Shaping a nanobody against a TrkA family potassium uptake protein

The target is a TrkA family potassium uptake protein from Clostridia, possibly a single domain of it.

Target sequence: MGQYAVIGLGRFGESVARSLMAMGHEVLAIDISEEKIQEIADFVTEAVRADAKNEEFLRSMDMAGFDAVVVSMAQDIEANILVTMQLKGLGAKYIVAKAQSQLHGEVLERIGADKIIHPEWDMGERIAHLLTSSRSIMDYIELSPHYSIFEFLSPQGFHGQSLGQLDLRAKYSISVLAVKRGEEIFIAPGGDFTFYEGDIIIAIGPKDIEGTLSQIGGSRRVKFTFGL

Starting nanobody, numbered sequentially along the chain: EVQLVESGGRLVRTGGSLRLSCAASGFTSSLIASGWFRQAPGKEREVVAAILNKLGNTWHADFVKGRFTISRDNAKNTVYLQMNSLKPEDTAVYYCAAATRVEALNRISDYDYWGQGTQVTVSS

The predicted pose of the binder on its target:
């Protein structure tokens, strides 16, 4: 259980606050709008109507005592920057700041925010990748410029073959982490594990894995499943 | 209505310790912050320490840091002030206060409910 502060209760800020509460954490929600405070008051640990630009307010709230502070008032760029800077000066342990633009994010990083987020932009990029990838690729997590973790449907060429027979690690630098089969998940399957149609494979591999999978398995196209 | 009753004020020697208590009753569910304030003769009332009731985050005035600690027992609706290393200049009437909203924990005008006070006297 942790303690968090969320400053700015737009759609993103409200979602963060409610999600942290649902996970069993304690949340202080802060917004200048009395209406937003009234709407969220019963769903967070405490809600305070305040102008977070007021240094007296921030200083009085022991901001360094929170495990993290989320600054999500990106529409008011000046306030967002000022609040972020003041939180850093007050010793906040971890500052997540929502940015409105790349330049805004660069400023936030330089003044001390620990994590800059662009939620609308980041989701847009994720959706664009999902829409333009092979239909066999259902989700991915980028690890580096050259490697990602992928979630994909088992290609037809895999069906009836074991992991050992396919030798994906040695031949293609693909490491299978898990396989979902219906409601069951097989973690780190051994070489005797045999793939069936409908298996959902979670693997780490090079970013060009889509082309590799097409060569090996002749993947049948399926509808996208977004793992959001 | 909220009622606040302080207790624990007494005469102590320099260097001594004392714990003040403040019990809240009435419609206490709307209270978000509690505080201890003090007023020495001829001086203005000043904030000593404050706490967010549910989260437990605290604020202490610089003149009491390291010596005084505010704490709260939510089950008993009681806020405490542990006072260590007492000095003659700590002599004052100590007041408990509570707020339904705050713009700052250390802002006296934000506190709506007040106790009658308890005298603390520190002898040399």
């Amino acid at each position: 259980m942790g303690q968090y502060a969320v400053i700015g209760l737009g759609r993103f800020g409200e979602s963060v606050a409610r999600s942290l509460m649902a996970m069993g954490h304690e949340v202080l929600a802060i917004d200048i709008s009395e209406e937003k405070i009234q709407e969220i008051a019963d769903f967070v640990t405490e809600a305070v109507r305040a102008d977070a630009k007021n240094e007296e307010f921030l200083r009085s709230m022991d901001m360094a005592g929170f495990d993290a502070v989320v600054v999500s008032m990106a529409q008011d760029i000046e306030a967002n920057i000022l609040v972020t800077m003041q939180l850093k000066g007050l010793g906040a342990k971890y500052i997540v700041a929502k940015a409105q633009s790349q330049l805004h994010g660069e400023v936030l990083e330089r003044i001390g925010a620990d994590k800059i987020i662009h939620p609308e932009w980041d989701m847009g990029e994720r959706i664009a990748h999902l829409l333009t990838s092979s239909r066999s690729i259902m989700d991915y997590i980028e690890l580096s410029p050259h490697y990602s973790i992928f979630e994909f449907l088992s290609p037809q060429g895999f069906h009836g073959q074991s992991l050992g027979q396919l030798d994906l690690r040695a031949k293609y630098s693909i490491s299978v982490l898990a396989v979902k089969r219906g409601e069951e998940i097989f973690i780190a399957p051994g070489g005797d594990f045999t793939f069936y149609e409908g298996d959902i494979i979670i693997a780490i591999g090079p970013k060009d894995i889509e082309g590799t999978l097409s060569q090996i398995g002749g993947s049948r196209r399926v509808k996208f499943t977004f793992g959001l | 209505e909220v009622q606040l009753v302080e207790s624990g004020g007494r005469l102590v020697r320099t260097g001594g310790s004392l714990r003040l208590s403040c019990a809240a009753s009435g419609f206490t569910s709307s209270l978000i912050a509690s505080g201890w304030f003090r007023q020495a003769p001829g001086k203005e009332r000043e904030v000593v320490a404050a706490i967010l009731n549910k989260l437990g985050n605290t604020w202490h005035a610089d003149f009491v840091k390291g010596r005084f600690t505010i704490s709260r027992d939510n089950a008993k609706n009681t806020v405490y002030l542990q006072m260590n290393s007492l000095k003659p200049e700590d002599t004052a009437v100590y007041y408990c206060a509570a707020a339904t909203r705050v713009e700052a924990l250390n802002r006296i005008s934000d506190y709506d409910y007040w106790g009658q006070g308890t005298q603390v006297t520190v002898s040399s």

Nothing here was measured: every structure and every effect on binding comes from a predictive model.

What does the nanobody change Leu52Lys do? Leu52, in CDR2, rests against the target's Glu46 and Met61.

Prediction: The calculation strongly disfavors it and finds no reliable binding arrangement. Lysine might have paired with the glutamate, but a charge is probably costly beside the nonpolar methionine. The starting nanobody remains the current lead.

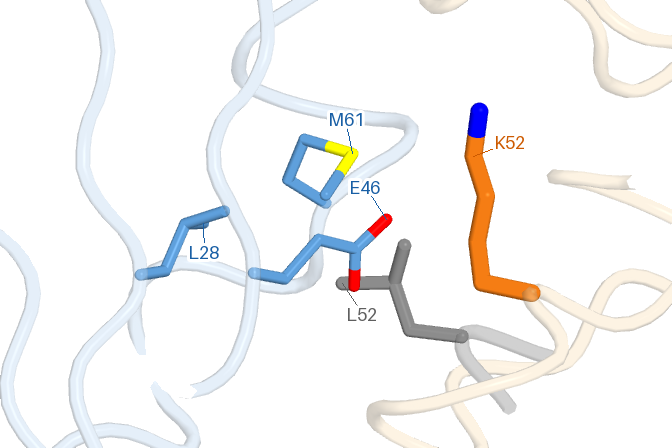
Leu52Lys, with the old side chain in gray, the new one in orange, and target residues Leu28, Glu46 and Met61 in blue. Dashes in these pictures mark polar contacts in a single prediction; some don't hold up in repeat predictions, and the text doesn't count them.

How about Thr58Ile + Leu105Asn? Thr58 in CDR2 grazes target Asp62, while Leu105 in CDR3 lies against target Ser60 and Met61 and makes a backbone hydrogen bond to that serine.

Prediction: Predicted affinity falls sharply, and the nanobody cannot be placed with confidence. Losing leucine's nonpolar contact is a plausible cause, though either change could be responsible.

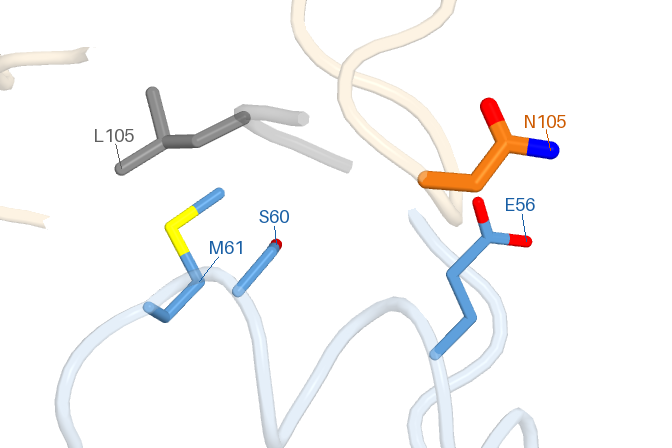
Leu105Asn, laid onto the earlier design's pose, with target Glu56, Ser60 and Met61.

What happens with Arg101Tyr + Val102Leu in CDR3? Arg101 forms a salt bridge with target Glu34 but also sits near the target's positively charged Arg49. Val102 brushes target Val48, Arg49 and Met61.

Prediction: This design is much less likely to bind, by the model. No trustworthy complex emerges, so any relief of charge repulsion appears to be outweighed.

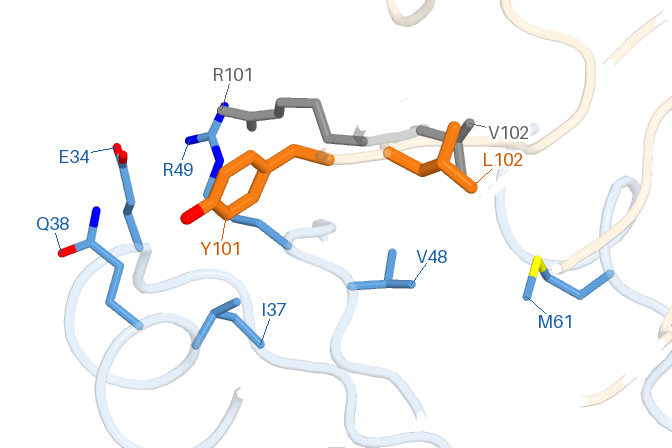
Arg101Tyr + Val102Leu, with target residues including Glu34, Val48, Arg49 and Met61.

What is the effect of Leu55Ala? This CDR2 leucine touches target Glu26, Val27, Leu28, Thr45 and Glu46, and makes a backbone hydrogen bond to target Gln3.

Prediction: The change is predicted to be tolerated, with binding about level, and is not carried forward. Alanine still touches Leu28 and makes a backbone hydrogen bond to Glu46, while the nanobody's Leu52 reaches target Val48. These contacts may compensate for the smaller side chain.

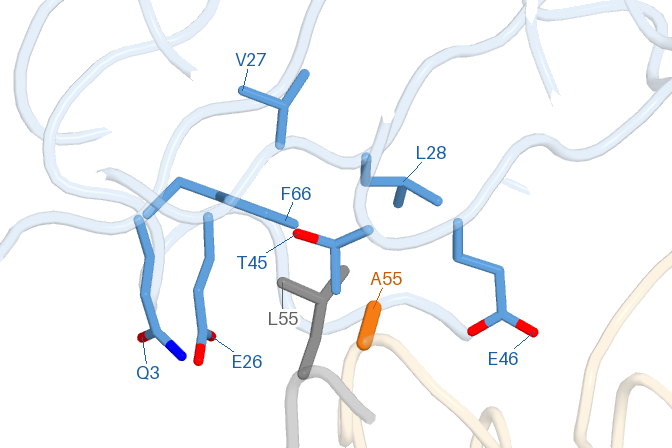
Leu55Ala, with target residues including Gln3, Leu28, Thr45 and Glu46.

How does Val102Ile fare? The CDR3 valine makes only glancing contact with target Val48, Arg49 and Met61.

Prediction: Predicted affinity rises, and this design becomes the current lead. Isoleucine skims the same residues, so the contacts do not explain the gain. Its extra carbon may fill space while preserving valine's branching near the backbone.

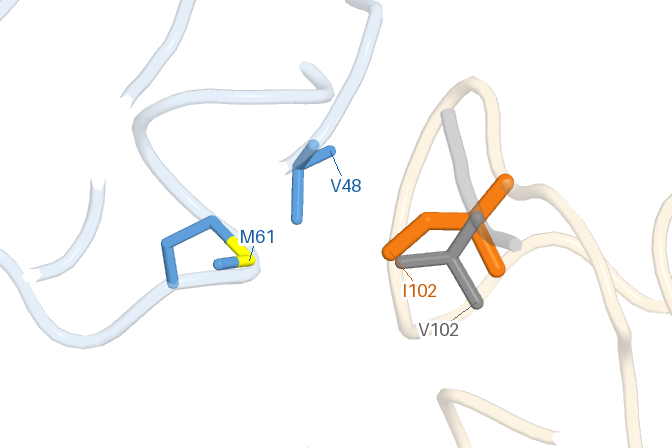
Val102Ile, with target Val48 and Met61.

What does Arg101Tyr do by itself? In the current lead, Arg101 lies near the like charge of target Arg49.

Prediction: It is predicted to be severely damaging, leaving no dependable placement on the target. The contacts offer no reason, although arginine may support the loop's shape or complement a generally acidic target surface.

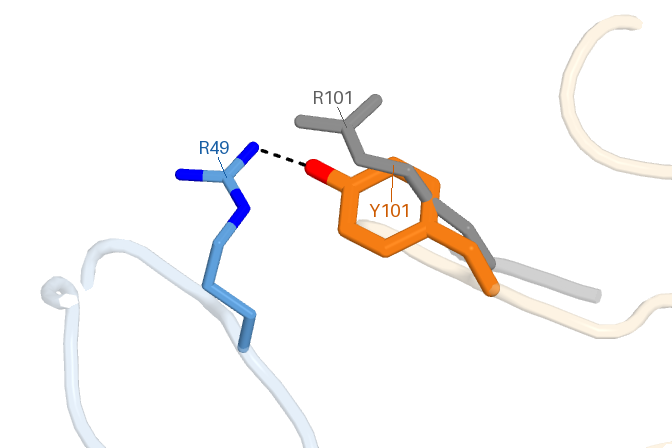
Arg101Tyr, with target Arg49.

What about Arg101Asp + Asp112Ala, both in CDR3? Arg101 neighbors target Arg49, and Asp112 has no lasting contact with the target.

Prediction: The pair is predicted to diminish binding and is dropped. Asp101 does form a salt bridge with Arg49, while Ala112 stays out of contact. The new bridge apparently cannot offset the loss of the arginine, of Asp112, or of both.

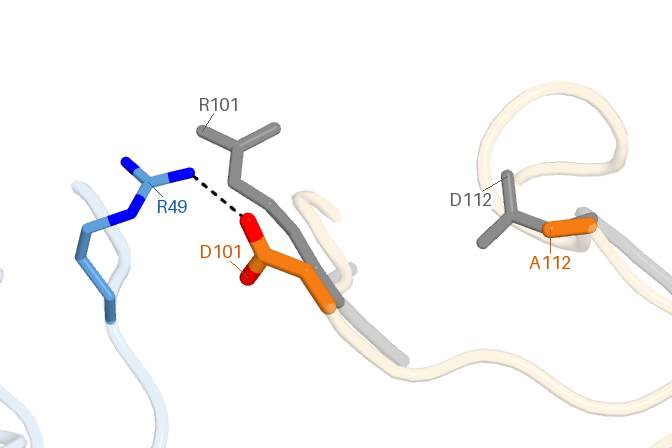
Arg101Asp + Asp112Ala, with target Arg49.

How does the model treat Ala104Glu? This small CDR3 residue sits against target Glu56.

Prediction: Binding becomes far less likely, and the model settles on no convincing complex. The probable trouble is a larger, negative side chain pressed against another negative one. Alanine stays.

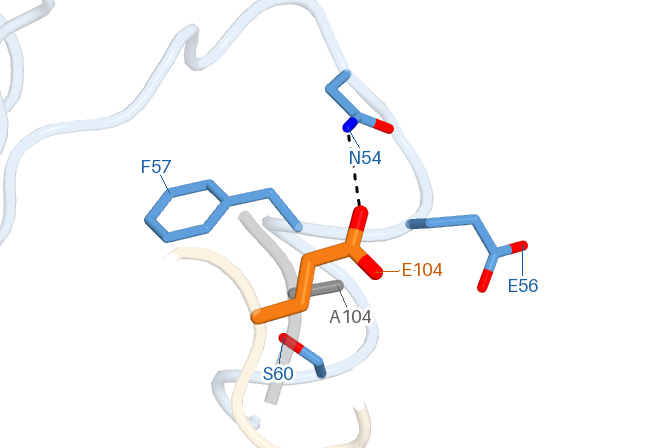
Ala104Glu, with target Asn54, Glu56, Phe57 and Ser60.

What comes of Gly56Arg + Asn106Phe? The nanobody's Gly56, in CDR2, has no consistent target contact, and Asn106 in CDR3 lightly touches target Glu56 and Ser60.

Prediction: Together they are predicted to boost binding greatly, and both join Val102Ile in the current lead. Phe106 lies against target Glu56 and Ser60, and Arg56 makes a backbone hydrogen bond to target Gln3. The nanobody's Asn57 gains a hydrogen bond to Gln3 and contact with target Asp62, while its Ile32 takes over from Leu52 and Lys54 against target Glu46. The aromatic ring may cover the target helix more fully, and CDR2 may be better seated, but neither change can be credited alone.

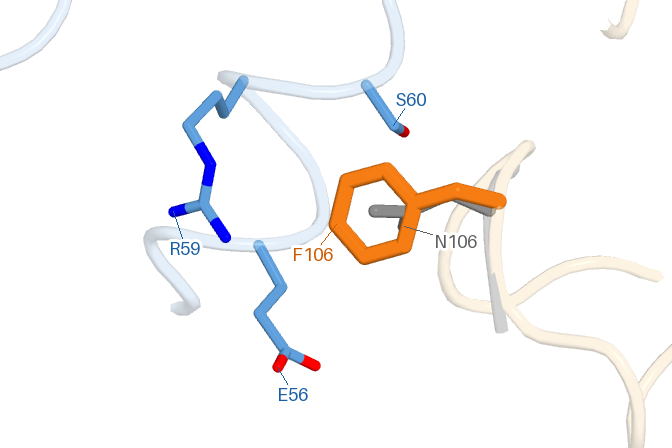
Asn106Phe, with target Glu56, Arg59 and Ser60.

Where does Ser34Thr + Leu55Ala take the design? Ser34 in CDR1 does not steadily touch the target, and Leu55 now rests on target Gln3, Leu28 and Thr45.

Prediction: Predicted affinity falls, so neither is kept. Thr34 remains out of contact. Ala55 and Lys54 make backbone hydrogen bonds to target Glu46, but Arg56 and Asn57 lose their bonds to target Gln3, and Asn57 its bond to target Asp62. Alanine was tolerated earlier, so either leucine matters more in the altered loop or Thr34 carries a cost.

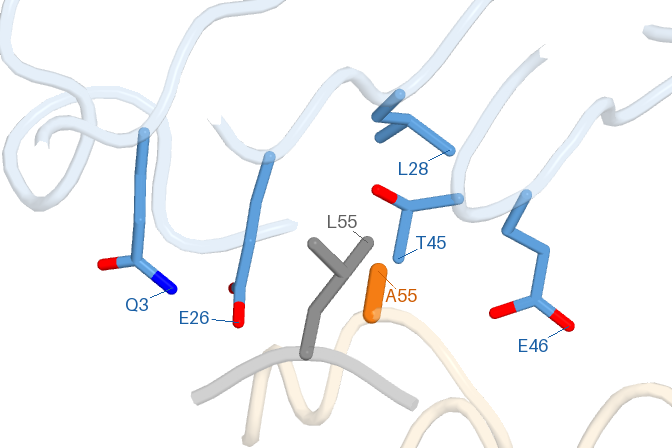
Leu55Ala, with target Gln3, Glu26, Leu28, Thr45 and Glu46.

What follows from Asn57Val + Phe106Asn? Asn57 in CDR2 hydrogen bonds to target Gln3 and the backbone of target Met61 and Asp62, and touches Asp62 and Phe66. The nanobody's Phe106 covers target Glu56 and Ser60.

Prediction: The calculation disfavors this design. Val57 meets target Met61 and Phe66 without those hydrogen bonds, and Asn106 only grazes the helix. Both losses could contribute.

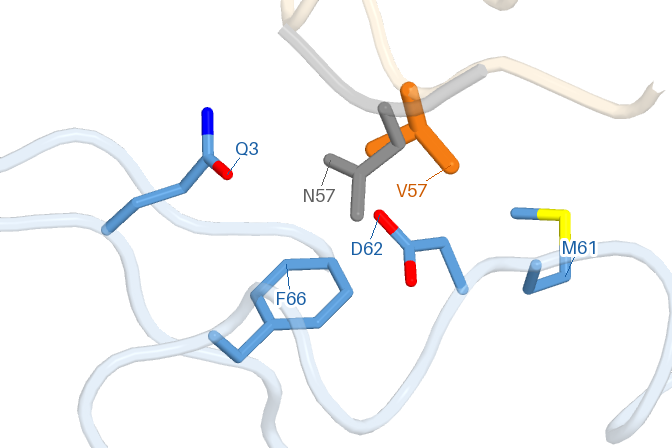
Asn57Val, with target Gln3, Met61, Asp62 and Phe66.

And Asn53Arg + Asn57Val? Asn53 in CDR2 has no stable target partner, while Asn57 holds its bonds to target Gln3, Met61 and Asp62.

Prediction: By the model, this pair is less likely to bind than the current lead. Arg53 finds no partner either, and Val57 again offers only nonpolar contact with target Met61 and Phe66. Suspicion falls on the valine.

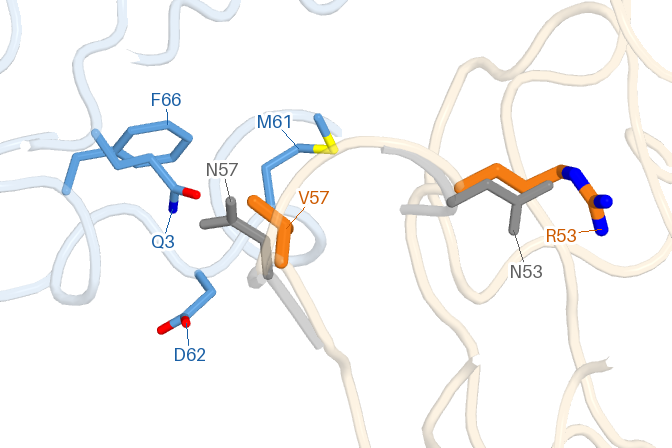
Asn53Arg + Asn57Val, with target Gln3, Met61, Asp62 and Phe66.

What does Asn57Val do alone? It replaces the amide that links the nanobody to target Gln3 and the backbone of Met61 and Asp62.

Prediction: The single change is predicted to be damaging, and Asn57 stays. Valine touches target Met61, Asp62 and Phe66, but its side chain cannot hydrogen bond. Arg56 also loses its bond to target Gln3 and, as in the other Val57 designs, Ile102 loses its close contact with Met61. This site seems to need polar bonding as well as shape.

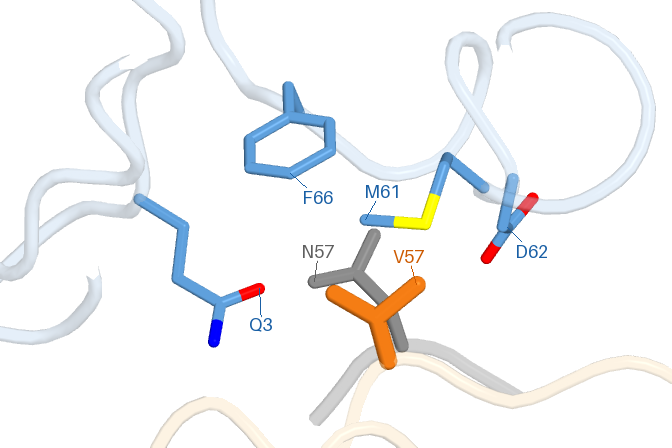
Asn57Val, beside target Gln3, Met61, Asp62 and Phe66.

How does Leu55Thr + Ile102Leu compare? In the current lead, Leu55 contacts target Gln3, Leu28 and Thr45, and Ile102 rests against target Met61.

Prediction: Predicted affinity drops steeply. Thr55 makes hydrogen bonds with target Gln3 and Glu46 and still touches Leu28 and Thr45, yet Arg56 and Asn57 lose their bonds to Gln3. Leu102 only skims target Arg49, Phe57 and Met61. A shifted CDR2, a looser fit at position 102, or both may be to blame.

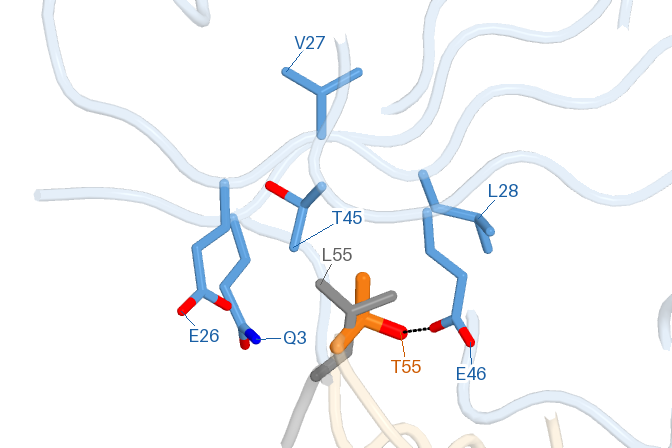
Leu55Thr, with target residues including Gln3, Leu28, Thr45 and Glu46.

The best design overall carries Gly56Arg + Val102Ile + Asn106Phe. The calculation strongly favors it over the starting nanobody, with moderate confidence in the predicted interface.

Final sequence: EVQLVESGGRLVRTGGSLRLSCAASGFTSSLIASGWFRQAPGKEREVVAAILNKLRNTWHADFVKGRFTISRDNAKNTVYLQMNSLKPEDTAVYYCAAATRIEALFRISDYDYWGQGTQVTVSS

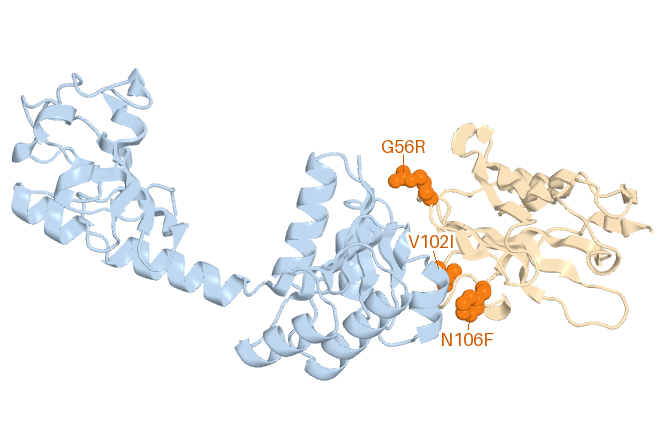
The final complex, with the target in pale blue, the nanobody in pale orange, and side chains that differ from the start as orange spheres.

The predictions favor a binder that covers the target's helix from Glu56 to Met61 with mostly nonpolar side chains. On the nanobody, that means Leu52, Ile102 and Leu105 around target Met61, Trp59 and Phe106 against target Ser60, and a small Ala104 beside target Glu56. The nanobody's Glu103 and Arg107 add salt bridges to target Arg49 and Glu56, respectively.

In CDR2, they favor Asn57 for its hydrogen bonds to target Gln3 and the backbone of Met61 and Asp62, alongside Leu55 against target Leu28 and Arg56, whose benefit was seen only together with Phe106. They also favor keeping Arg101, despite the like charge nearby. They argue against lysine at nanobody position 52, valine at 57, tyrosine at 101 and glutamate at 104. Designs that gained hydrogen bonds to target Glu46 while losing those from positions 56 and 57 to target Gln3 were consistently disfavored.